# A nanobody against SpoIIID

The surface covered by this nanobody lies near the N-terminus of SpoIIID, a sporulation transcriptional regulator from Bacillota. It spans a helix rich in basic side chains, a short polar loop, and a second helical stretch where a valine and a phenylalanine form a hydrophobic patch.

Target sequence: MQNYIRKRAVRIAQHIIQTTDTVRQTAEVFGISKSTVHKDVSERLPRINKQLAEEVKQVLDKNKAERHLRGGEATRQKYAHYTSSQLQTNSNSFK

Starting nanobody: EVQLVESGGGVVQPGGSLRLSCAASGSIASVIIMAWYRQAPGKQRELVALIHSDGDTFSADSVKGRFTISRVNAKDTVYLQMNSLRPEDTALYYCYMIDAVRRRSPRYWGQGTLVTVSS

Co-folded model of the target and the binder:
Amino acid sequence: MQNYIRKRAVRIAQHIIQTTDTVRQTAEVFGISKSTVHKDVSERLPRINKQLAEEVKQVLDKNKAERHLRGGEATRQKYAHYTSSQLQTNSNSFK
Amino acid sequence: EVQLVESGGGVVQPGGSLRLSCAASGSIASVIIMAWYRQAPGKQRELVALIHSDGDTFSADSVKGRFTISRVNAKDTVYLQMNSLRPEDTALYYCYMIDAVRRRSPRYWGQGTLVTVSS
């Protein structure tokens, strides 16, 4: 494994743990593909630092769980926000 | 909260040098990542160079040995020294920062500074 790939895998892991970024967000930060991020943390990182790989996996598993919840919630929040803004505009005549 | 203002772009001949600056409106002491990205016409934005809070750096293969990112916390500024410029380095260059403020670690982008390398 080339040294720059080892260093990149560790930096990606540290970034994900510190920021809770998704694979997509992390790929954008580091200027690499999502598949490269995934390979670095799922395949390469366990060979470098198994504990760090497990910490990253926990963050990504939590993000995946929250994405499913947030996917439905984000849609409702957009609609609720639009409706709430219309209601607040009309309600300002009472307050 | 932090505004980023790039400067130092311009027109330069191949083989020339430019130094880009990115001034932050507030302290960068808590910034964990500072980076330069670039976007050439018709291409996707790509990472050029990145510097971590401990001073460690990463550069894209296309600029290794030619571009150096640095930071000066006392000036709240990040720099990109660009040497041995080539026509393919022509792009709009963006400053980017990730702050370590709790919760979501906010992200800041500059408006960009244009670098044109032409003979």

All structures here are computed, and every statement about binding comes from a prediction for the modelled interface, with nothing measured. Numbering runs sequentially along each chain and follows no antibody scheme.

At the start, the binder's CDR2 sits by target K7, R11 and F30, and its CDR1 by target H15 and Q18. CDR3 reaches target T19, D21 and V29, while the framework meets target E28, V29 and F30. Each step makes one or two replacements in the incumbent, the best binder so far, and is compared with it.

## CDR2 and its neighbours at the basic helix

Step 1 is H52F in CDR2, where the histidine rests against target R11 and F30. Predicted affinity increases greatly, and the variant becomes the incumbent. F52 touches the same two residues, but the pose shifts, bringing binder L50 against target F30 and binder D56 against the side chain of target K7. A nonpolar ring probably suits the space between an aromatic ring and the long arginine side chain better than the more polar imidazole does.

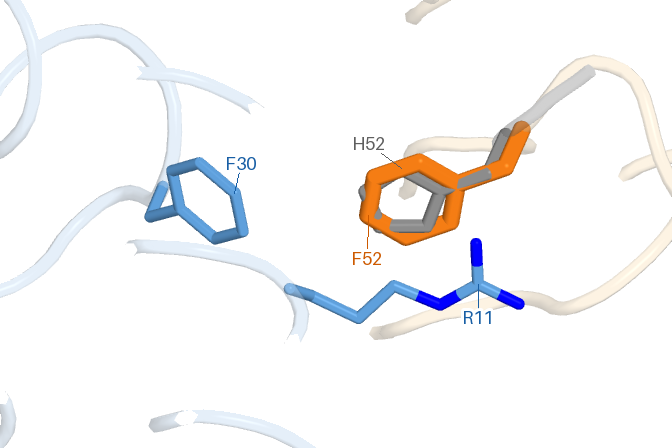
H52F beside target R11 and F30, with the old binder laid onto the new pose, the old side chain gray, the new one orange and target residues blue. These views use one predicted model apiece and draw its polar contacts as dashes; the text goes by what most predictions agree on, which may be fewer bonds.

Step 2 pairs I98T and R102S in CDR3. I98 lies against target V29, while R102 has no lasting contact. The pair is predicted to weaken binding severely and is dropped. No reliable pose emerges. A polar threonine may be a poor partner for the valine, although the two replacements cannot be separated.

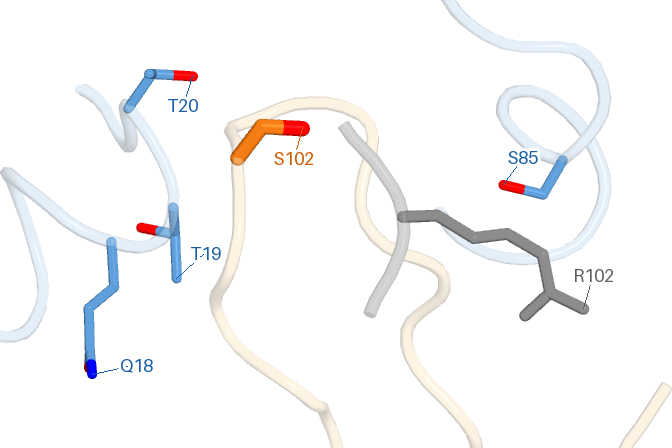
R102S overlaid on the earlier pose, near target Q18, T19, T20 and S85.

Step 3 combines F52W and D56Y. F52 contacts target R11 and F30, and D56 lies along target K7 and R11, forming salt bridges with both. Predicted affinity is lower, so the incumbent stays. Both new rings touch their predecessors' partners, but the salt bridges from position 56 vanish, the pose moves, and binder F58 loses target K7 and R11. Two larger side chains may crowd this part of the helix.

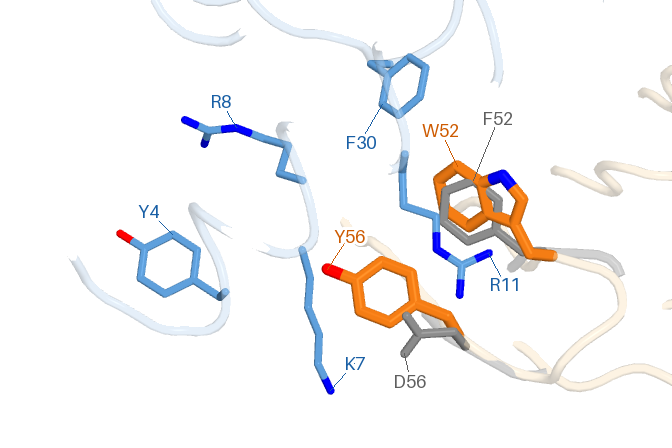
F52W and D56Y with target Y4, K7, R8, R11 and F30.

In step 4, I32Y replaces a CDR1 residue touching target Q18, and F52Q replaces the ring beside target R11 and F30. The combination is predicted to be very damaging and is discarded. The binder cannot be placed with confidence. Losing the nonpolar ring at 52 is a plausible cause, given step 1, but the bulky tyrosine could also contribute.

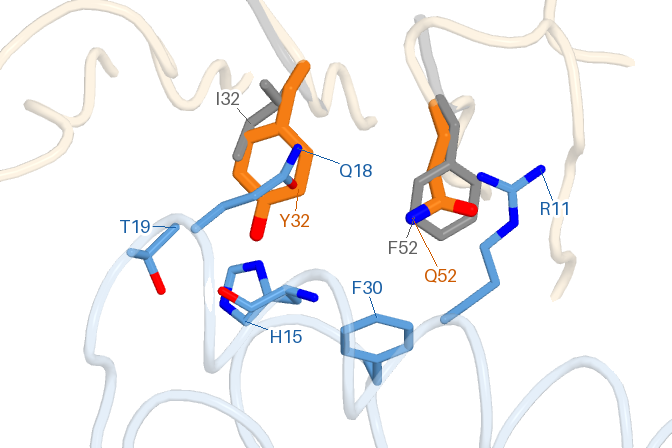
I32Y and F52Q overlaid on the earlier pose, with target R11, H15, Q18, T19 and F30.

Step 5 joins I32T, at the contact with target Q18, to D56Y, at the salt bridges with target K7 and R11. Predicted affinity is about the same, and the incumbent remains. In a shifted pose, T32 only grazes Q18, Y56 lies against both basic residues, and binder F58 loses K7. The tyrosine's broad contact may offset the lost charge pairs. This casts suspicion on the tryptophan in step 3, without isolating it.

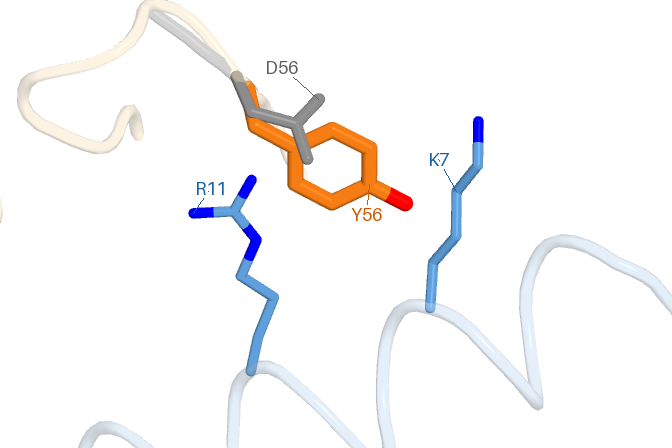
D56Y beside target K7 and R11.

Step 6 makes L50Y and F58Q in CDR2. L50 touches target F30, and F58 covers target K7, R8 and R11. Predicted affinity decreases sharply, and neither replacement is kept. With no dependable pose, the reason is uncertain: tyrosine may be too large beside F30, or glutamine too polar to stand in for the ring at 58.

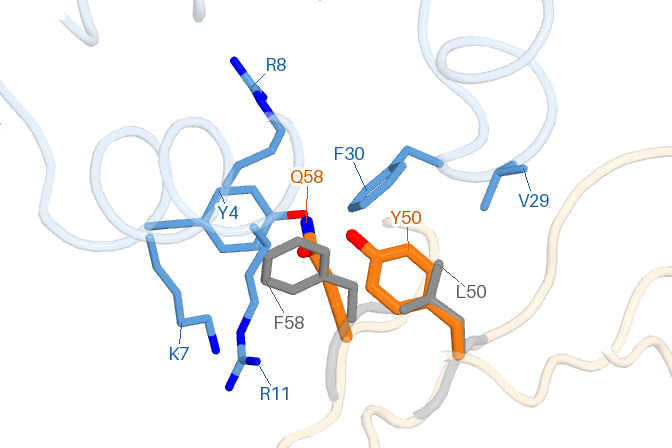
L50Y and F58Q overlaid on the earlier pose, with target Y4, K7, R8, R11, V29 and F30.

## CDR3 at the polar loop

Step 7 exchanges two CDR3 arginines through R104L and R107T. R104 brushes target T19, S85 and N90, and R107 forms a salt bridge with target D21. This is predicted to weaken binding greatly, so both arginines stay. The modelling finds no convincing placement. Loss of the charge pair with D21 is the more obvious explanation, since R104 makes only marginal contacts.

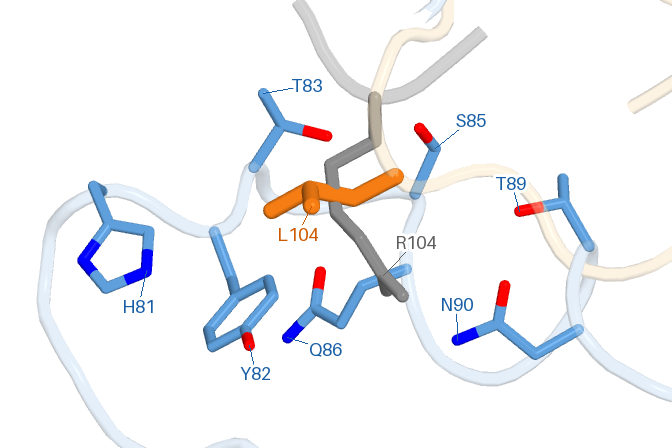
R104L overlaid on the earlier pose, near target H81, Y82, T83, S85, Q86, T89 and N90.

Step 8 brings D99E and P106V, at two CDR3 positions without steady target contact. The pair is predicted to be advantageous, and both pass into the new incumbent. Neither new side chain holds a contact either, but the pose shifts. Binder A100 now meets target Q18, the backbone of binder R103 hydrogen-bonds to target T20, and binder S105 hydrogen-bonds to target D21. The effect looks indirect, perhaps a reshaping of CDR3, and cannot be assigned to either replacement alone.

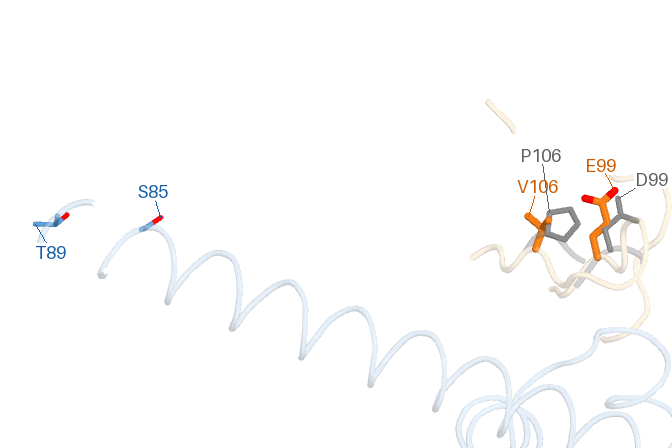
D99E and P106V, with target S85 and T89.

## The flanks and centre of the interface

Step 9 is F58M, replacing the ring that now spans target Y4, K7, R8 and R11. It is predicted to be tolerated, with no real gain, and F58 is retained. M58 touches target R8 and F30, and binder R103 gains a hydrogen bond to the backbone of target I17. A flexible hydrophobic side chain apparently serves here about as well as an aromatic one.

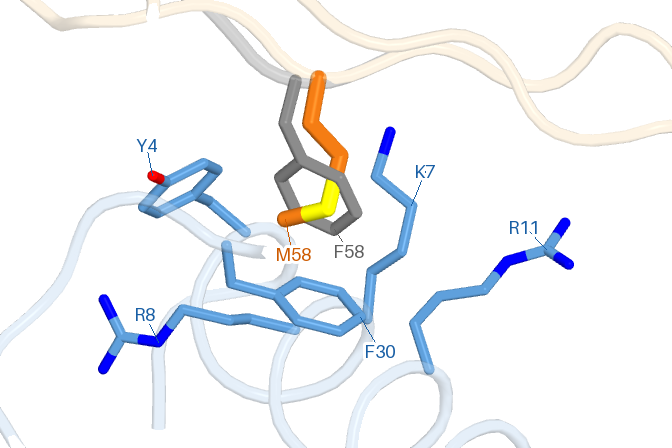
F58M among target Y4, K7, R8, R11 and F30.

Step 10 introduces Y96K and R104F in CDR3. Y96 grazes target V29, and R104 grazes target Q18 and T19. Predicted affinity is essentially unchanged, leaving the incumbent in place. The pose shifts, K96 and binder R107 both form salt bridges with target E28, and F104 lightly touches target T19 and T20. The new charge pairs bring no net benefit, possibly because water competes well for them. Arginine at 104 appears dispensable, which points toward R107T in step 7.

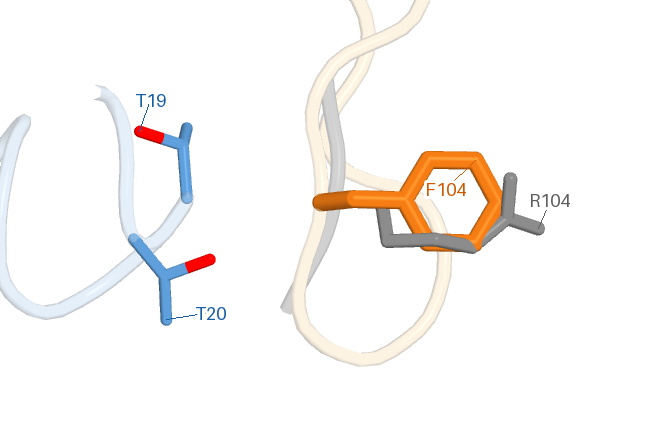
R104F near target T19 and T20.

Step 11 combines A100G and S105R. A100 sits against target Q18, while S105 touches target T19 and hydrogen-bonds to target D21. Predicted affinity is much lower, and the pair is set aside. R105 keeps the T19 contact, bonds to its backbone and forms a salt bridge with D21. However, G100 and binder I32 both lose Q18, and binder R103 loses its backbone bond to target T20. The new salt bridge seems not to repay the poorer fit around it.

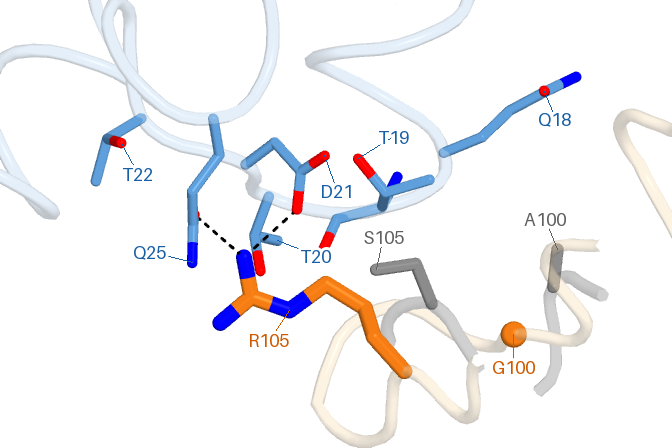
A100G and S105R with target Q18, T19, T20, D21, T22 and Q25.

Step 12 is A29S, at a CDR1 position with no persistent target contact. The replacement is predicted to be neutral and is not carried forward. The serine also stays clear of the target, which probably explains why the added hydroxyl matters so little.

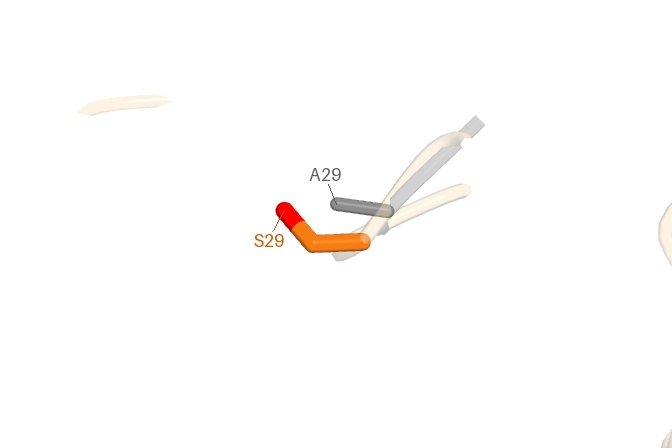
A29S, with no target residue near enough to be drawn.

Step 13 makes D54Y and F58E in CDR2. D54 forms a salt bridge with target R11, and F58 lies across target Y4, K7, R8 and R11. A large loss of affinity is predicted, and the incumbent stands. No trustworthy pose results. Glutamate might look suited to a basic helix, but this variant gives up both a hydrophobic contact and an existing charge pair, and either loss could matter.

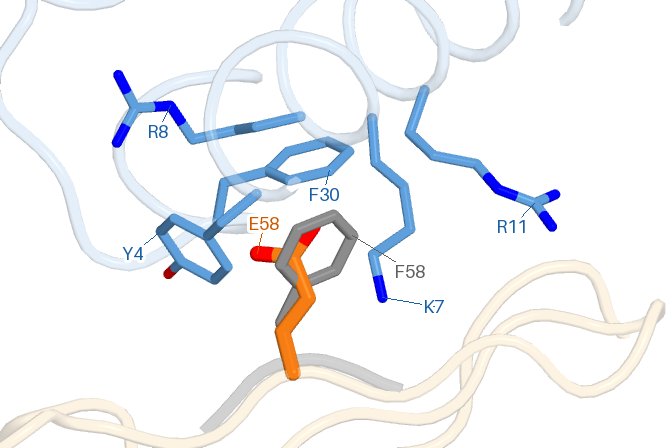
F58E overlaid on the earlier pose, with target Y4, K7, R8, R11 and F30.

## CDR3 and CDR1 around the target's Q18 to D21

Step 14 pairs Y96F, at a light contact with target V29, and R107K, at the salt bridge with target D21. Both together are predicted to be tolerated, without displacing the incumbent. F96 still skims V29, and K107 still pairs with D21. Set beside step 7, this suggests that position 107 needs a positive charge, which either basic residue can supply.

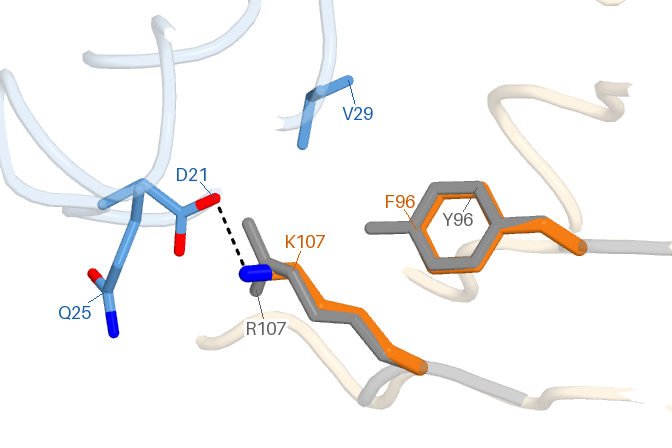
Y96F and R107K with target D21, Q25 and V29, the old binder laid onto the new pose.

Step 15 makes A100S and S105Q, where the alanine meets target Q18 and the serine contacts target T19 and D21. Predicted affinity decreases steeply, so the variant is dropped. S100 hardly reaches Q18. Q105 touches T19 and bonds to the backbone of Q18, but the hydrogen bond to D21 is gone, as is the one from binder R103 to target T20. As in step 11, a longer residue at 105 or the loss of alanine at 100 may unseat the loop.

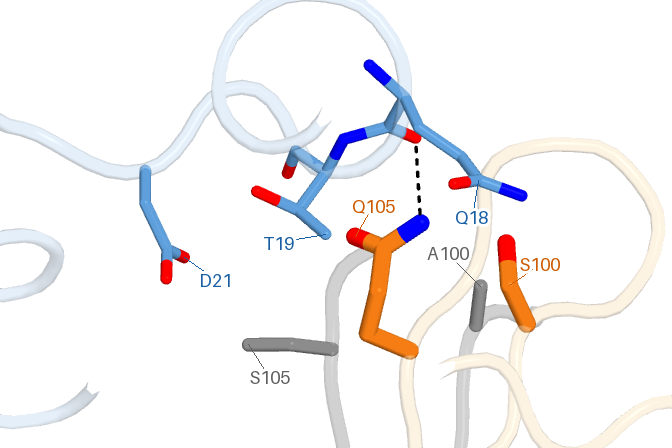
A100S and S105Q with target Q18, T19 and D21.

Step 16 combines I32F and R103Y. I32 touches target Q18, and R103 bonds to target T20 through its backbone. The pair is predicted to weaken binding substantially and is not adopted. F32 spreads over target Q14, H15 and Q18, Y103 keeps the backbone bond, and binder I33 gains target H15. Binder D56 loses some contact with target K7. These mostly added contacts do not explain the loss.

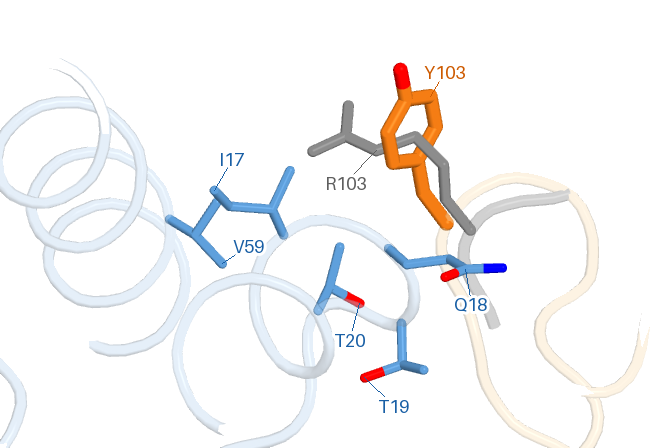
R103Y near target I17, Q18, T19, T20 and V59.

## The basic helix and the hydrophobic patch

Step 17 is D54S, at the CDR2 salt bridge with target R11. Predicted affinity is far lower, and D54 stays. The serine still hydrogen-bonds to R11, but binder D56 loses its salt bridge with target K7, and binder I32 and A100 both lose target Q18. A neutral hydrogen bond seems unable to replace this charge pair, which may help position the whole binder. Losing D54 could also account for step 13.

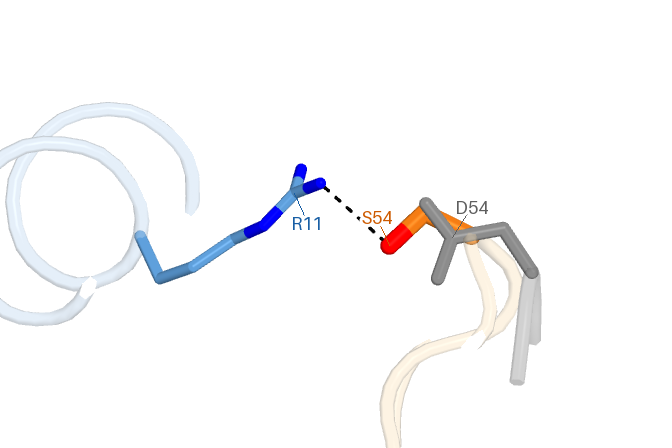
D54S beside target R11.

Step 18 is I98V, shortening the CDR3 side chain that meets target V29. Little change in affinity is predicted, and the incumbent keeps I98. V98 holds the contact and binder Y96 settles against V29 too, while framework L47 loses target F30. Valine is close in shape to the threonine of step 2, so nonpolar character may matter more than length here, though that step also changed R102.

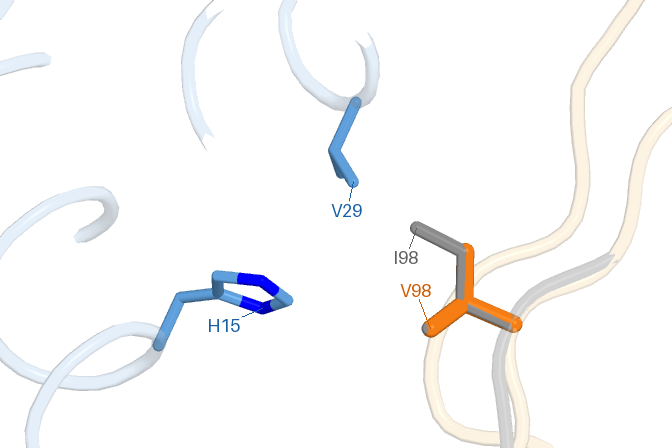
I98V with target H15 and V29, the old binder laid onto the new pose.

Step 19 makes F58R and E99D. F58 covers target Y4, K7, R8 and R11, while E99, which reverts to the starting residue, has no steady contact. The pair is predicted to be highly damaging and is discarded. No credible pose is found. An arginine facing three basic residues is probably repelled, although the reversion may also undo some of the gain from step 8.

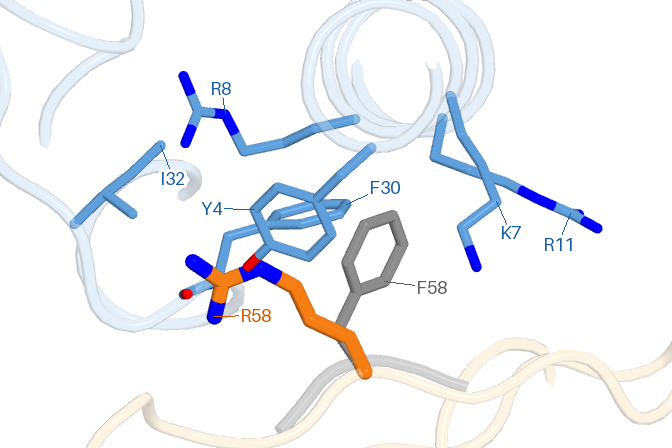
F58R overlaid on the earlier pose, with target Y4, K7, R8, R11, F30 and I32.

## The interface as a whole

The best design overall is the incumbent from step 8, carrying H52F, D99E and P106V. Its predicted affinity is much higher than that of the starting nanobody, and its interface is modelled with confidence.

Final nanobody: EVQLVESGGGVVQPGGSLRLSCAASGSIASVIIMAWYRQAPGKQRELVALIFSDGDTFSADSVKGRFTISRVNAKDTVYLQMNSLRPEDTALYYCYMIEAVRRRSVRYWGQGTLVTVSS

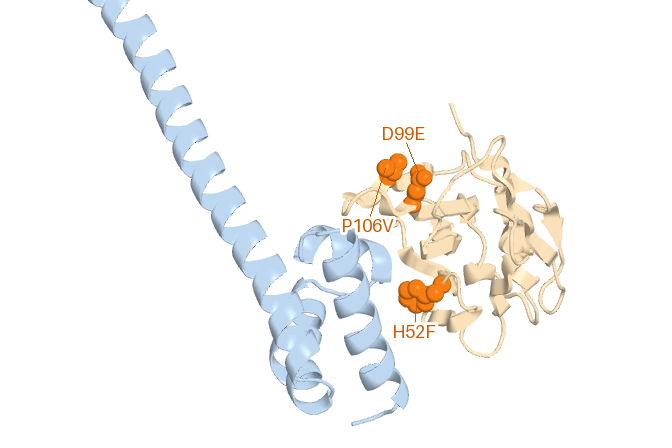
The final complex, with the target pale blue, the binder pale orange and the side chains that differ from the start as orange spheres.

At the basic helix, the predictions favor phenylalanine at binder position 52, against target R11 and F30, and aspartate at 54, paired with R11. These have the clearest support, because each was tested alone. Position 58 does well with a hydrophobic residue, phenylalanine or methionine, while every variant with a polar or charged residue there fares badly, always alongside a second replacement. The charge at 56 appears less essential.

At the hydrophobic patch, the favored design keeps binder L47 and L50 against target F30, and isoleucine or valine at 98 against target V29. Framework Y37 bonds to the backbone of target E28 and V29, and framework R45 pairs with E28, though neither was varied.

Around the polar loop, the predictions favor small A100 and S105, arginine or lysine at 107 for target D21, and the E99 and V106 pair that appears to seat CDR3. Binder positions 29, 96 and 104 look permissive.

The predictions argue against removing the charge at 54 and, less firmly since they come from paired replacements, against aromatic residues at 32, a larger or more polar residue at 52, and longer side chains at 105. An extra salt bridge or contact does not by itself raise predicted affinity on this target, particularly when the existing contacts with target Q18 and T20 are lost.